The target is a blue (type 1) copper domain-containing protein from an Acidobacteriota bacterium.

Target sequence: MPDWSIKIVPASSGGGAAFQPDIQGYNQGDPLPAQQDDLVTWNNTTDDTHQPWPTDSNYNPLSDADVLPRGSATYLSDPIPAGKSSRPSYDVAQPDGSPQTWTIYYFCKLHPTIETERGSIEATIPPSA

Starting binder sequence: SFEEFLRGLSPVHREVARRIHAADSVDAFARATRDVPEGRVYTVLDFAYAGGFVSADLYRRFRAYLEQ

Computed backbone of the complex, before any changes:
Amino acid sequence: MPDWSIKIVPASSGGGAAFQPDIQGYNQGDPLPAQQDDLVTWNNTTDDTHQPWPTDSNYNPLSDADVLPRGSATYLSDPIPAGKSSRPSYDVAQPDGSPQTWTIYYFCKLHPTIETERGSIEATIPPSA
Amino acid sequence: SFEEFLRGLSPVHREVARRIHAADSVDAFARATRDVPEGRVYTVLDFAYAGGFVSADLYRRFRAYLEQ
């Protein structure tokens, strides 16, 4: 059902988790390539709860006031229990200002100090759109 | 205008926007969106509200329905 999946997996080094696009040839920490209005789901394969949460480009979290309510354009996911997939699925909507490309940076809100638990989505408008 | 608003959306978002715009009750909204992924329903509802095409009363009621 989603256009893209991002796996949450044990990090290849350290004791935390990592975000890995579920795309052949992509590694932990690689940005997810997406197009405008694609649906994205995170699949938590770890034994801990995780929650993707939007940040600035330096991985400083956006405040609750800028992200909530649930389902807003900036809200990425509810907390994702071990072995579960994210809900609601995230719609990669074009931000204000109508840029041709944009990047969504995020980390795990529940483990903000674990540097491997950081990720990004690189979004573009389709050429024929 | 609503037509200008629709032209700024992708084809998939346009269809959902038309359905939401036509919904005048929670029951109509639920029927119109039951086959649409939840995240997309939220996104398009918020776009339509921001554009002035969903009343504040309907927006509050539609959001409450989605959040239950």
């Amino acid at each position: 059902m989603p256009d893209w999946s991002i796996k949450i997996v044990p990090a290849s080094s350290g004791g935390g988790a990592a975000f890995q696009p579920d795309i052949q040839g992509y590694n932990q920490g690689d940005p997810l390539p997406a197009q405008q209005d694609d649906l994205v789901t995170w699949n938590n394969t770890t034994d801990d709860t995780h929650q993707p949460w939007p940040t600035d480009s330096n991985y400083n979290p956006l405040s609750d006031a800028d992200v909530l309510p649930r389902g807003s354009a900036t809200y990425l996911s509810d907390p994702i229990p071990a072995g579960k997939s994210s809900r609601p699925s995230y719609d990669v909507a074009q931000p204000d200002g109508s840029p041709q490309t944009w990047t969504i940076y995020y980390f795990c809100k529940l483990h903000p100090t674990i540097e491997t638990e950081r990720g990004s989505i690189e979004a573009t408008i389709p050429p024929s759109a | 205008s609503f037509e200008e608003f629709l032209r700024g959306l992708s084809p998939v978002h346009r269809e959902v926007a038309r359905r939401i715009h036509a919904a005048d009750s929670v029951d109509a909204f639920a029927r119109a969106t039951r086959d649409v992924p939840e995240g997309r329903v939220y996104t398009v509802l918020d776009f339509a509200y921001a554009g002035g095409f969903v009343s504040a009363d309907l927006y509050r009621r539609f959001r409450a329905y989605l959040e239950q």

All structures and binding effects described here are computed, and none has been measured.

With the starting sequence as the baseline, Phe47Tyr raises predicted affinity for the target. The mutation adds a hydroxyl to an aromatic ring in the binder's fourth helix. The starting binder has no reliable docked arrangement, and Tyr47 makes no consistent contact with the target, so the contacts leave the gain unexplained. This variant becomes the parent sequence.

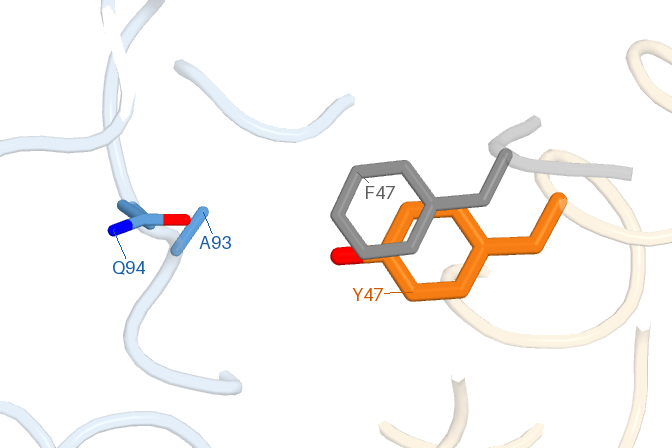
Phe47Tyr is shown with target Ala93 and Gln94, with the old side chain in gray, the new one in orange and target residues in blue. The close-ups each come from a single predicted structure, whose polar contacts are dashed; the text follows the consensus of the predictions, so the two can differ.

With Gly39Ser applied, predicted binding is greatly reduced. Gly39, in the fourth helix, only grazes target Pro88, Ser89 and Asp91, and with serine the model cannot place the binder with confidence. The added side chain may be hard to accommodate in the parent's present arrangement. Glycine stays.

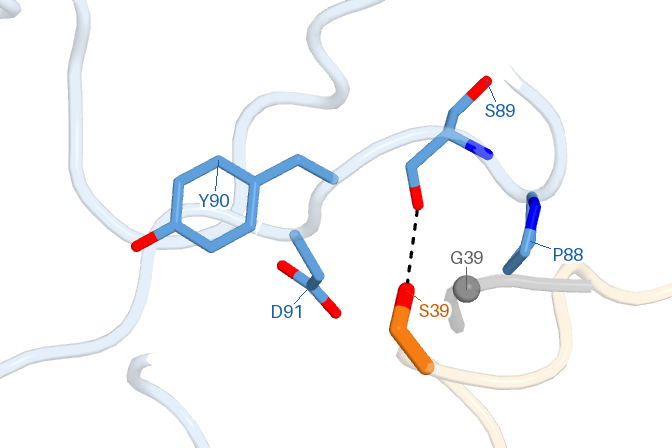
Gly39Ser is shown with target Pro88, Ser89, Tyr90 and Asp91.

His13Lys vs. the parent sequence, in predicted binding: a large advantage to the variant. In the second helix, His13 rests against target Asp37 and hydrogen-bonds to Asp91. Lysine forms salt bridges with both aspartates, lies against Asp91 and hydrogen-bonds to the Val92 backbone. A flexible, positively charged side chain seems well matched to this acidic patch.

The binder also shifts, bringing its Ser10, Asp46 and Tyr47 against target Gln36, Arg70 and Gly71, respectively. Binder Glu38 gives up its salt bridge to Arg70 and its contact with Pro88, and binder Arg40 leaves target Leu39. Lys13 is carried forward.

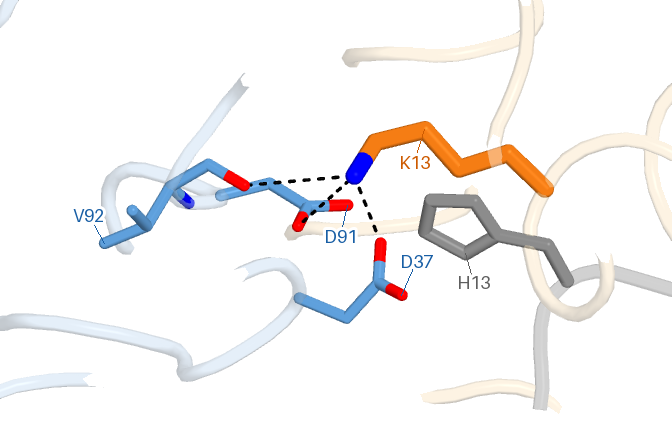
His13Lys is shown with target Asp37, Asp91 and Val92.

Relative to the parent sequence, Glu38Ile sharply lowers predicted affinity. Glu38, in the fourth helix, now forms a salt bridge with target Arg87, whereas isoleucine only brushes that residue. The loss of the charge pair is the likely cost, and the mutation is dropped.

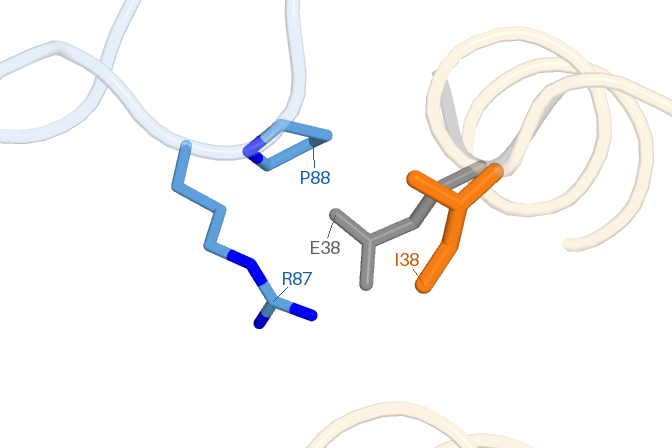
Glu38Ile is shown with target Arg87 and Pro88.

With Asp46Leu applied, binding is expected to be reduced. Asp46, further along the fourth helix, sits against target Arg70, while leucine lies against Pro69, Gly71 and Ser72. The binder gains contacts from Glu38 to Pro88 and from Tyr42 to Arg70, plus a hydrogen bond from Thr43 to the Gly71 backbone. However, Ser10 leaves target Gln36, and Lys13 loses its packing against Asp91 and its bond to Val92. These losses may outweigh the gains. Asp46 stays.

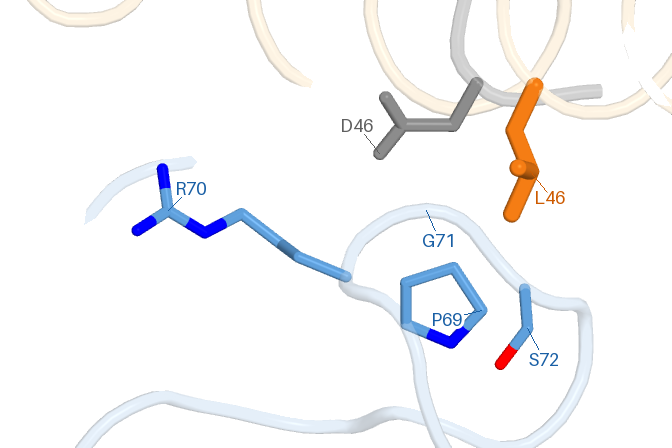
Asp46Leu is shown with target Pro69, Arg70, Gly71 and Ser72.

Arg40Leu vs. the parent sequence, in modelled binding: a large advantage to the parent. From the fourth helix, Arg40 hydrogen-bonds to the backbone of target Asp37 and forms a salt bridge with Asp91. Leucine's side chain can do neither, which probably explains why the variant has no dependable binding mode.

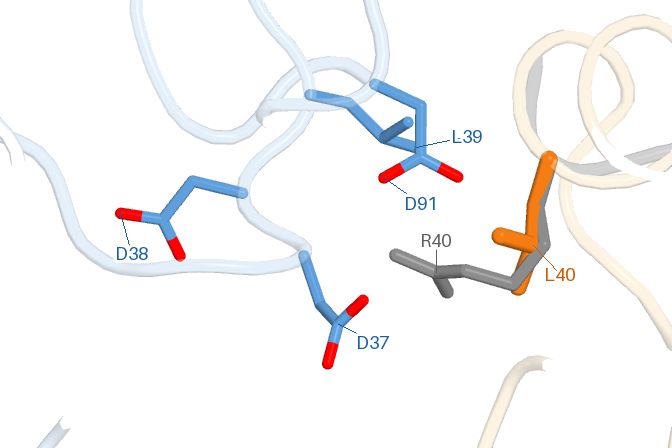
Arg40Leu, with the variant laid onto the parent's pose, is shown with target Asp37, Asp38, Leu39 and Asp91.

Against the parent baseline, Gly39Ser/Asp57Arg raises computed affinity. Where glycine skims the surface, Ser39 settles against target Leu39, Pro88 and Ser89 and hydrogen-bonds to the Ser89 backbone. Position 57, in the fifth helix, makes no lasting target contact as either residue. Binder Asp46 leaves target Arg70, and binder Arg63 no longer sits close to that like charge.

Serine fared very poorly here earlier, but it is now accompanied by both Lys13 and Arg57. Its effect may depend on that context, and neither new mutation can be credited alone. Both enter the parent sequence.

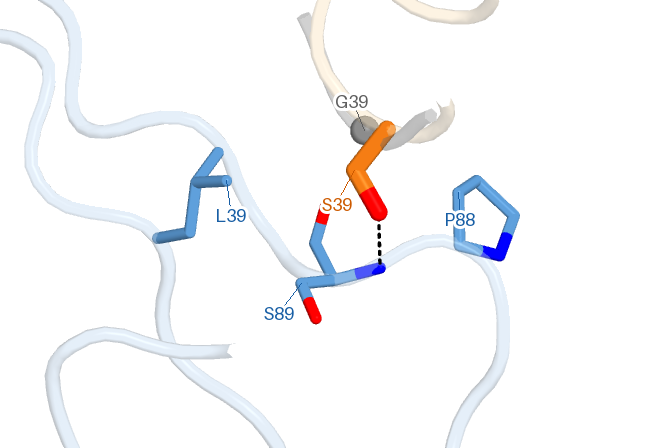
The Gly39Ser mutation of this variant is shown with target Leu39, Pro88 and Ser89.

With Glu38Lys applied, predicted binding is much weaker. A positive charge replaces the glutamate that pairs with target Arg87, and the binder no longer docks convincingly. Together with the isoleucine result, this suggests that the position needs a negative charge. Glu38 is retained.

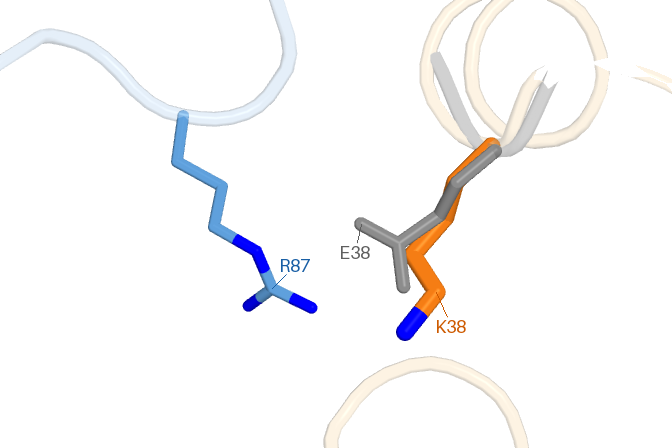
Glu38Lys, with the variant laid onto the parent's pose, is shown with target Arg87.

Arg40Lys vs. the parent sequence, in predicted binding: the parent leads by a wide margin. Lysine preserves the charge, yet it keeps neither the bond to the target's Asp37 backbone nor the salt bridge to Asp91. The binder shifts, leaving Lys40 without a stable partner. Arginine's longer reach and broad guanidinium group may be needed to span both residues.

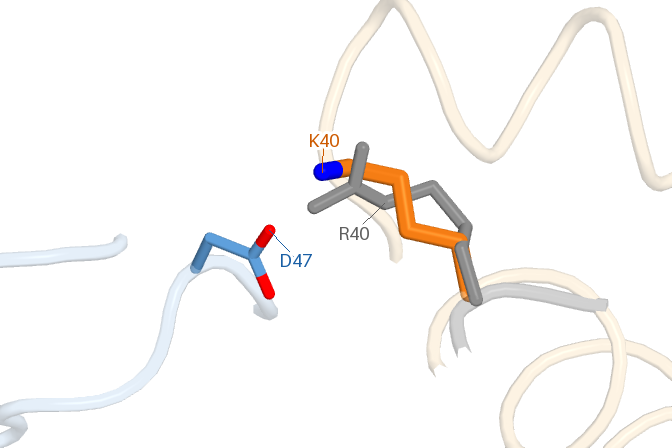
Arg40Lys, with the parent binder laid onto the new pose, is shown with target Asp47.

Compared with the parent sequence, Lys13Met greatly lowers modelled affinity. Methionine is similarly long and flexible, but cannot form salt bridges with target Asp37 and Asp91 or donate a hydrogen bond to Val92. No reliable placement emerges, which points to the importance of lysine's charged tip.

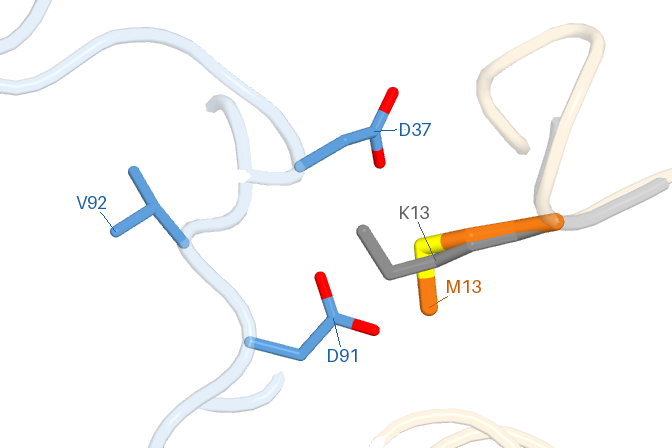
Lys13Met, with the variant laid onto the parent's pose, is shown with target Asp37, Asp91 and Val92.

With Ala50Gly applied, binding is predicted to be roughly maintained. Ala50, in the fourth helix, touches target Arg70, and glycine makes no persistent contact. The methyl group apparently contributes little. With no clear gain, the parent sequence keeps alanine.

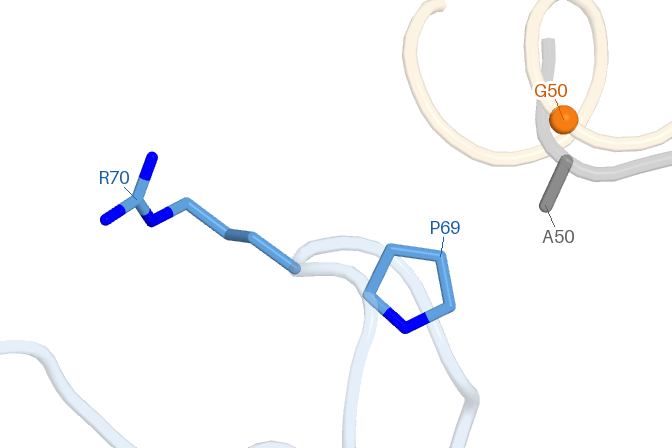
Ala50Gly is shown with target Pro69 and Arg70.

Tyr47Arg vs. the parent sequence, in expected binding: advantage to the parent. Tyr47 now rests on target Ala73. Arginine touches both Gly71 and Ala73 but finds no salt bridge, so its charge may be poorly compensated. Since phenylalanine also trailed tyrosine, the ring and hydroxyl may both matter.

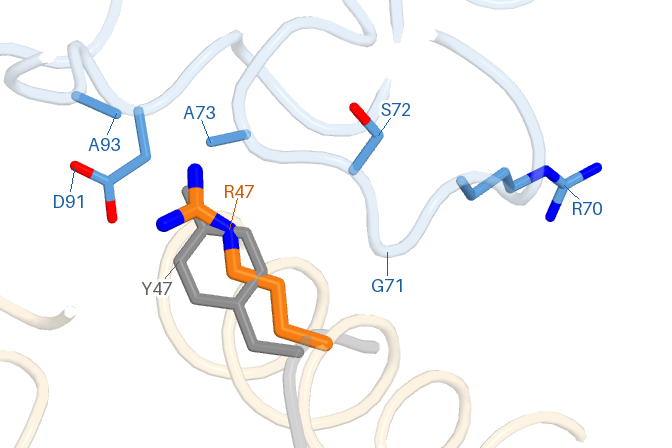
Tyr47Arg is shown with target Arg70, Gly71, Ser72, Ala73, Asp91 and Ala93.

Taking the parent sequence as the baseline, Glu4Ala/Thr43His lowers predicted affinity substantially. Position 4, in the first helix, has no steady partner on the target before or after. Thr43, in the fourth helix, lies against target Asp91, while histidine also reaches Ser72 and Tyr90 and hydrogen-bonds to the Asp91 backbone. The added contacts do not account for the decline, and the mutations' effects cannot be separated. Neither is kept.

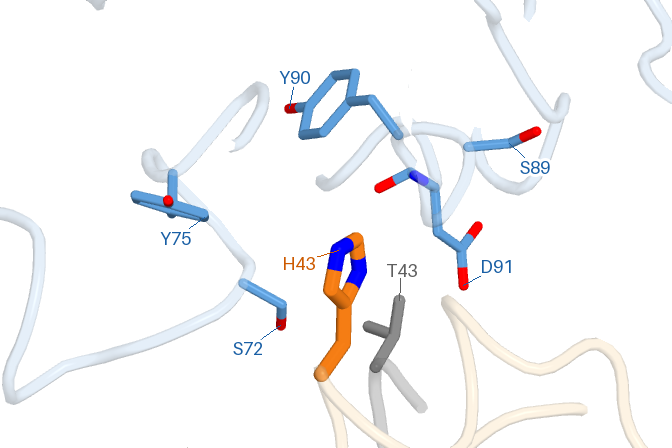
The Thr43His mutation of this variant is shown with target Ser72, Tyr75, Ser89, Tyr90 and Asp91.

With Val12Arg applied, computed binding is greatly reduced. Val12, in the second helix, makes only glancing contact with target Asp37. Arginine could in principle pair with that aspartate, but the complex becomes uncertain. A bulky cation may disturb neighbouring Lys13, though the contacts cannot establish this. Valine stays.

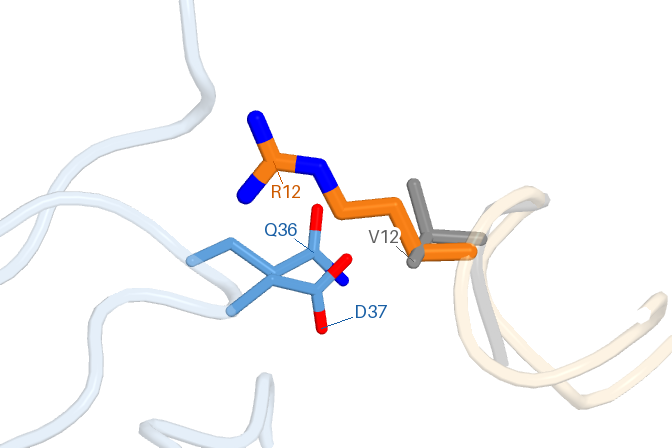
Val12Arg is shown with target Gln36 and Asp37.

Lys13His vs. the parent sequence, in predicted binding: strongly in the parent's favor. Restoring the starting residue leaves the binder without a well-defined position on the target. Histidine is shorter and mostly neutral, so it is probably a poor substitute for lysine at target Asp37, Asp91 and Val92.

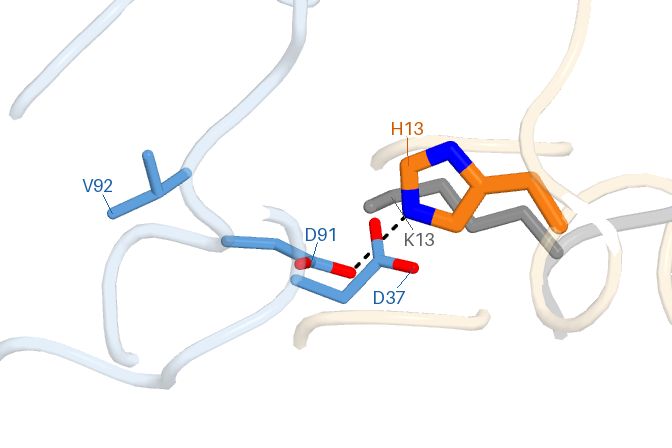
Lys13His is shown with target Asp37, Asp91 and Val92.

Relative to the parent sequence, Thr43Asn lowers predicted affinity. Asparagine keeps the contact with target Asp91 and adds a hydrogen bond to the Ser89 backbone, so the contacts offer no clear reason for the drop. Threonine's compact shape may simply fit better, and it is retained.

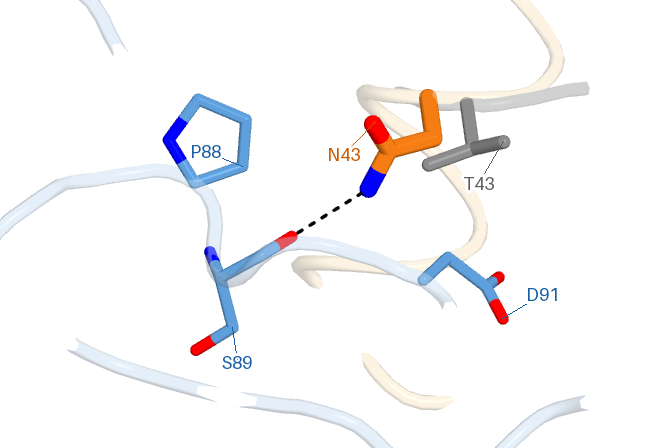
Thr43Asn is shown with target Pro88, Ser89 and Asp91.

With Ser39Asn/Thr43His applied, modelled binding is much reduced. Asn39 trades serine's contacts with target Leu39, Pro88 and Ser89 for Tyr90 and Asp91, bonding to the Asp91 backbone. His43 still touches Asp91, adds Ala73 and hydrogen-bonds to the Ser72 backbone.

The binder shifts, so that its Glu38 meets Pro88, Arg40 lies against Asp91 and Tyr42 moves from Pro88 to Gly71. Lys13 loses its packing against Asp91 and its bond to Val92. The larger side chains may together push the binder out of register. Both are dropped.

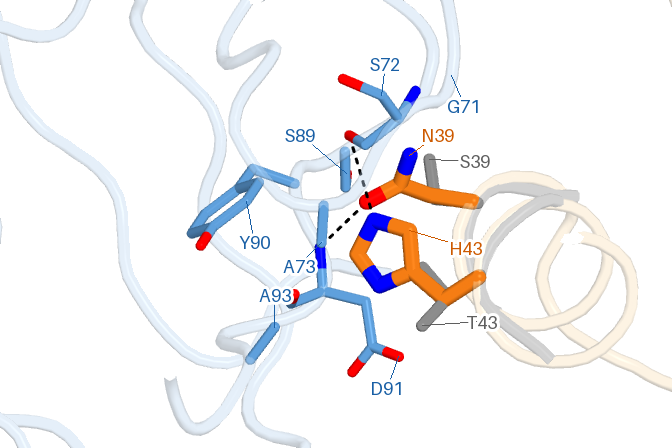
Ser39Asn/Thr43His, with the parent binder laid onto the new pose, is shown with target Gly71, Ser72, Ala73, Ser89, Tyr90, Asp91 and Ala93.

Lys13Arg/Thr43Lys vs. the parent sequence, in computed binding: a large advantage to the parent. Both original residues contact target Asp91, and with both replaced the model finds no trustworthy arrangement. Extra bulk and positive charge may crowd a site that binder Arg40 also occupies, but neither mutation can be blamed individually.

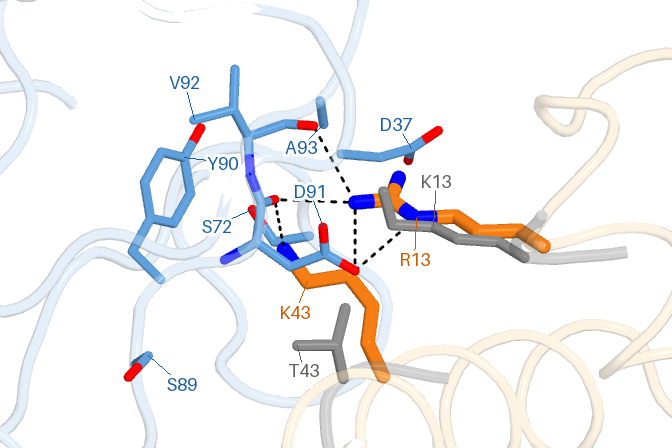
Lys13Arg/Thr43Lys is shown with target Asp37, Ser72, Ser89, Tyr90, Asp91, Val92 and Ala93.

The best design overall carries His13Lys/Gly39Ser/Phe47Tyr/Asp57Arg. It is predicted to bind far better than the starting sequence, with a confidently modelled interface.

Final binder sequence: SFEEFLRGLSPVKREVARRIHAADSVDAFARATRDVPESRVYTVLDYAYAGGFVSARLYRRFRAYLEQ

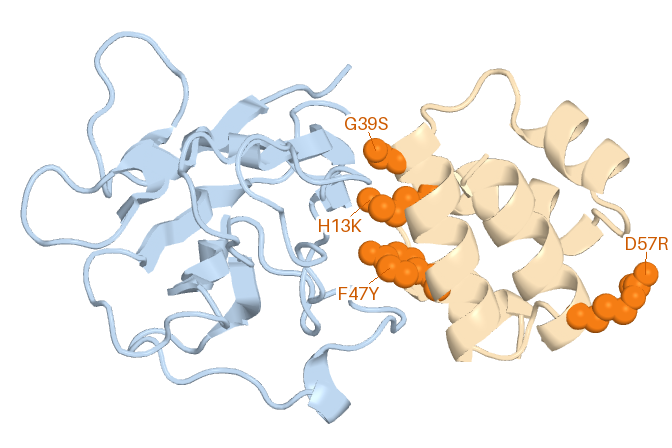
The final complex is shown with the target in pale blue, the binder in pale orange and the side chains that differ from the start as orange spheres.

For this target, the predictions favor precisely placed charges. Target Asp37 and Asp91 are best met by lysine at binder position 13 and arginine at 40, each of which also hydrogen-bonds to the target backbone. Target Arg87 calls for a negative charge at 38, supplied by glutamate.

Around these charges, the predictions favor small polar side chains: threonine at 43 against target Asp91, and serine at 39 against Leu39, Pro88 and Ser89, the latter supported only alongside Lys13 and Arg57. Tyrosine is preferred at 47, beside target Ala73. Binder Ser10 at Gln36 and Asp37, and Tyr42 at Pro88, complete the interface but are untested, while Ala50 appears to matter little.

The predictions argue against removing the charges at 13, 38 or 40, swapping lysine for Arg40, or placing arginine at 12 or 47, leucine at 46 or larger residues at 43. Extra contacts are not enough in themselves, especially when they come at the expense of those made by Lys13.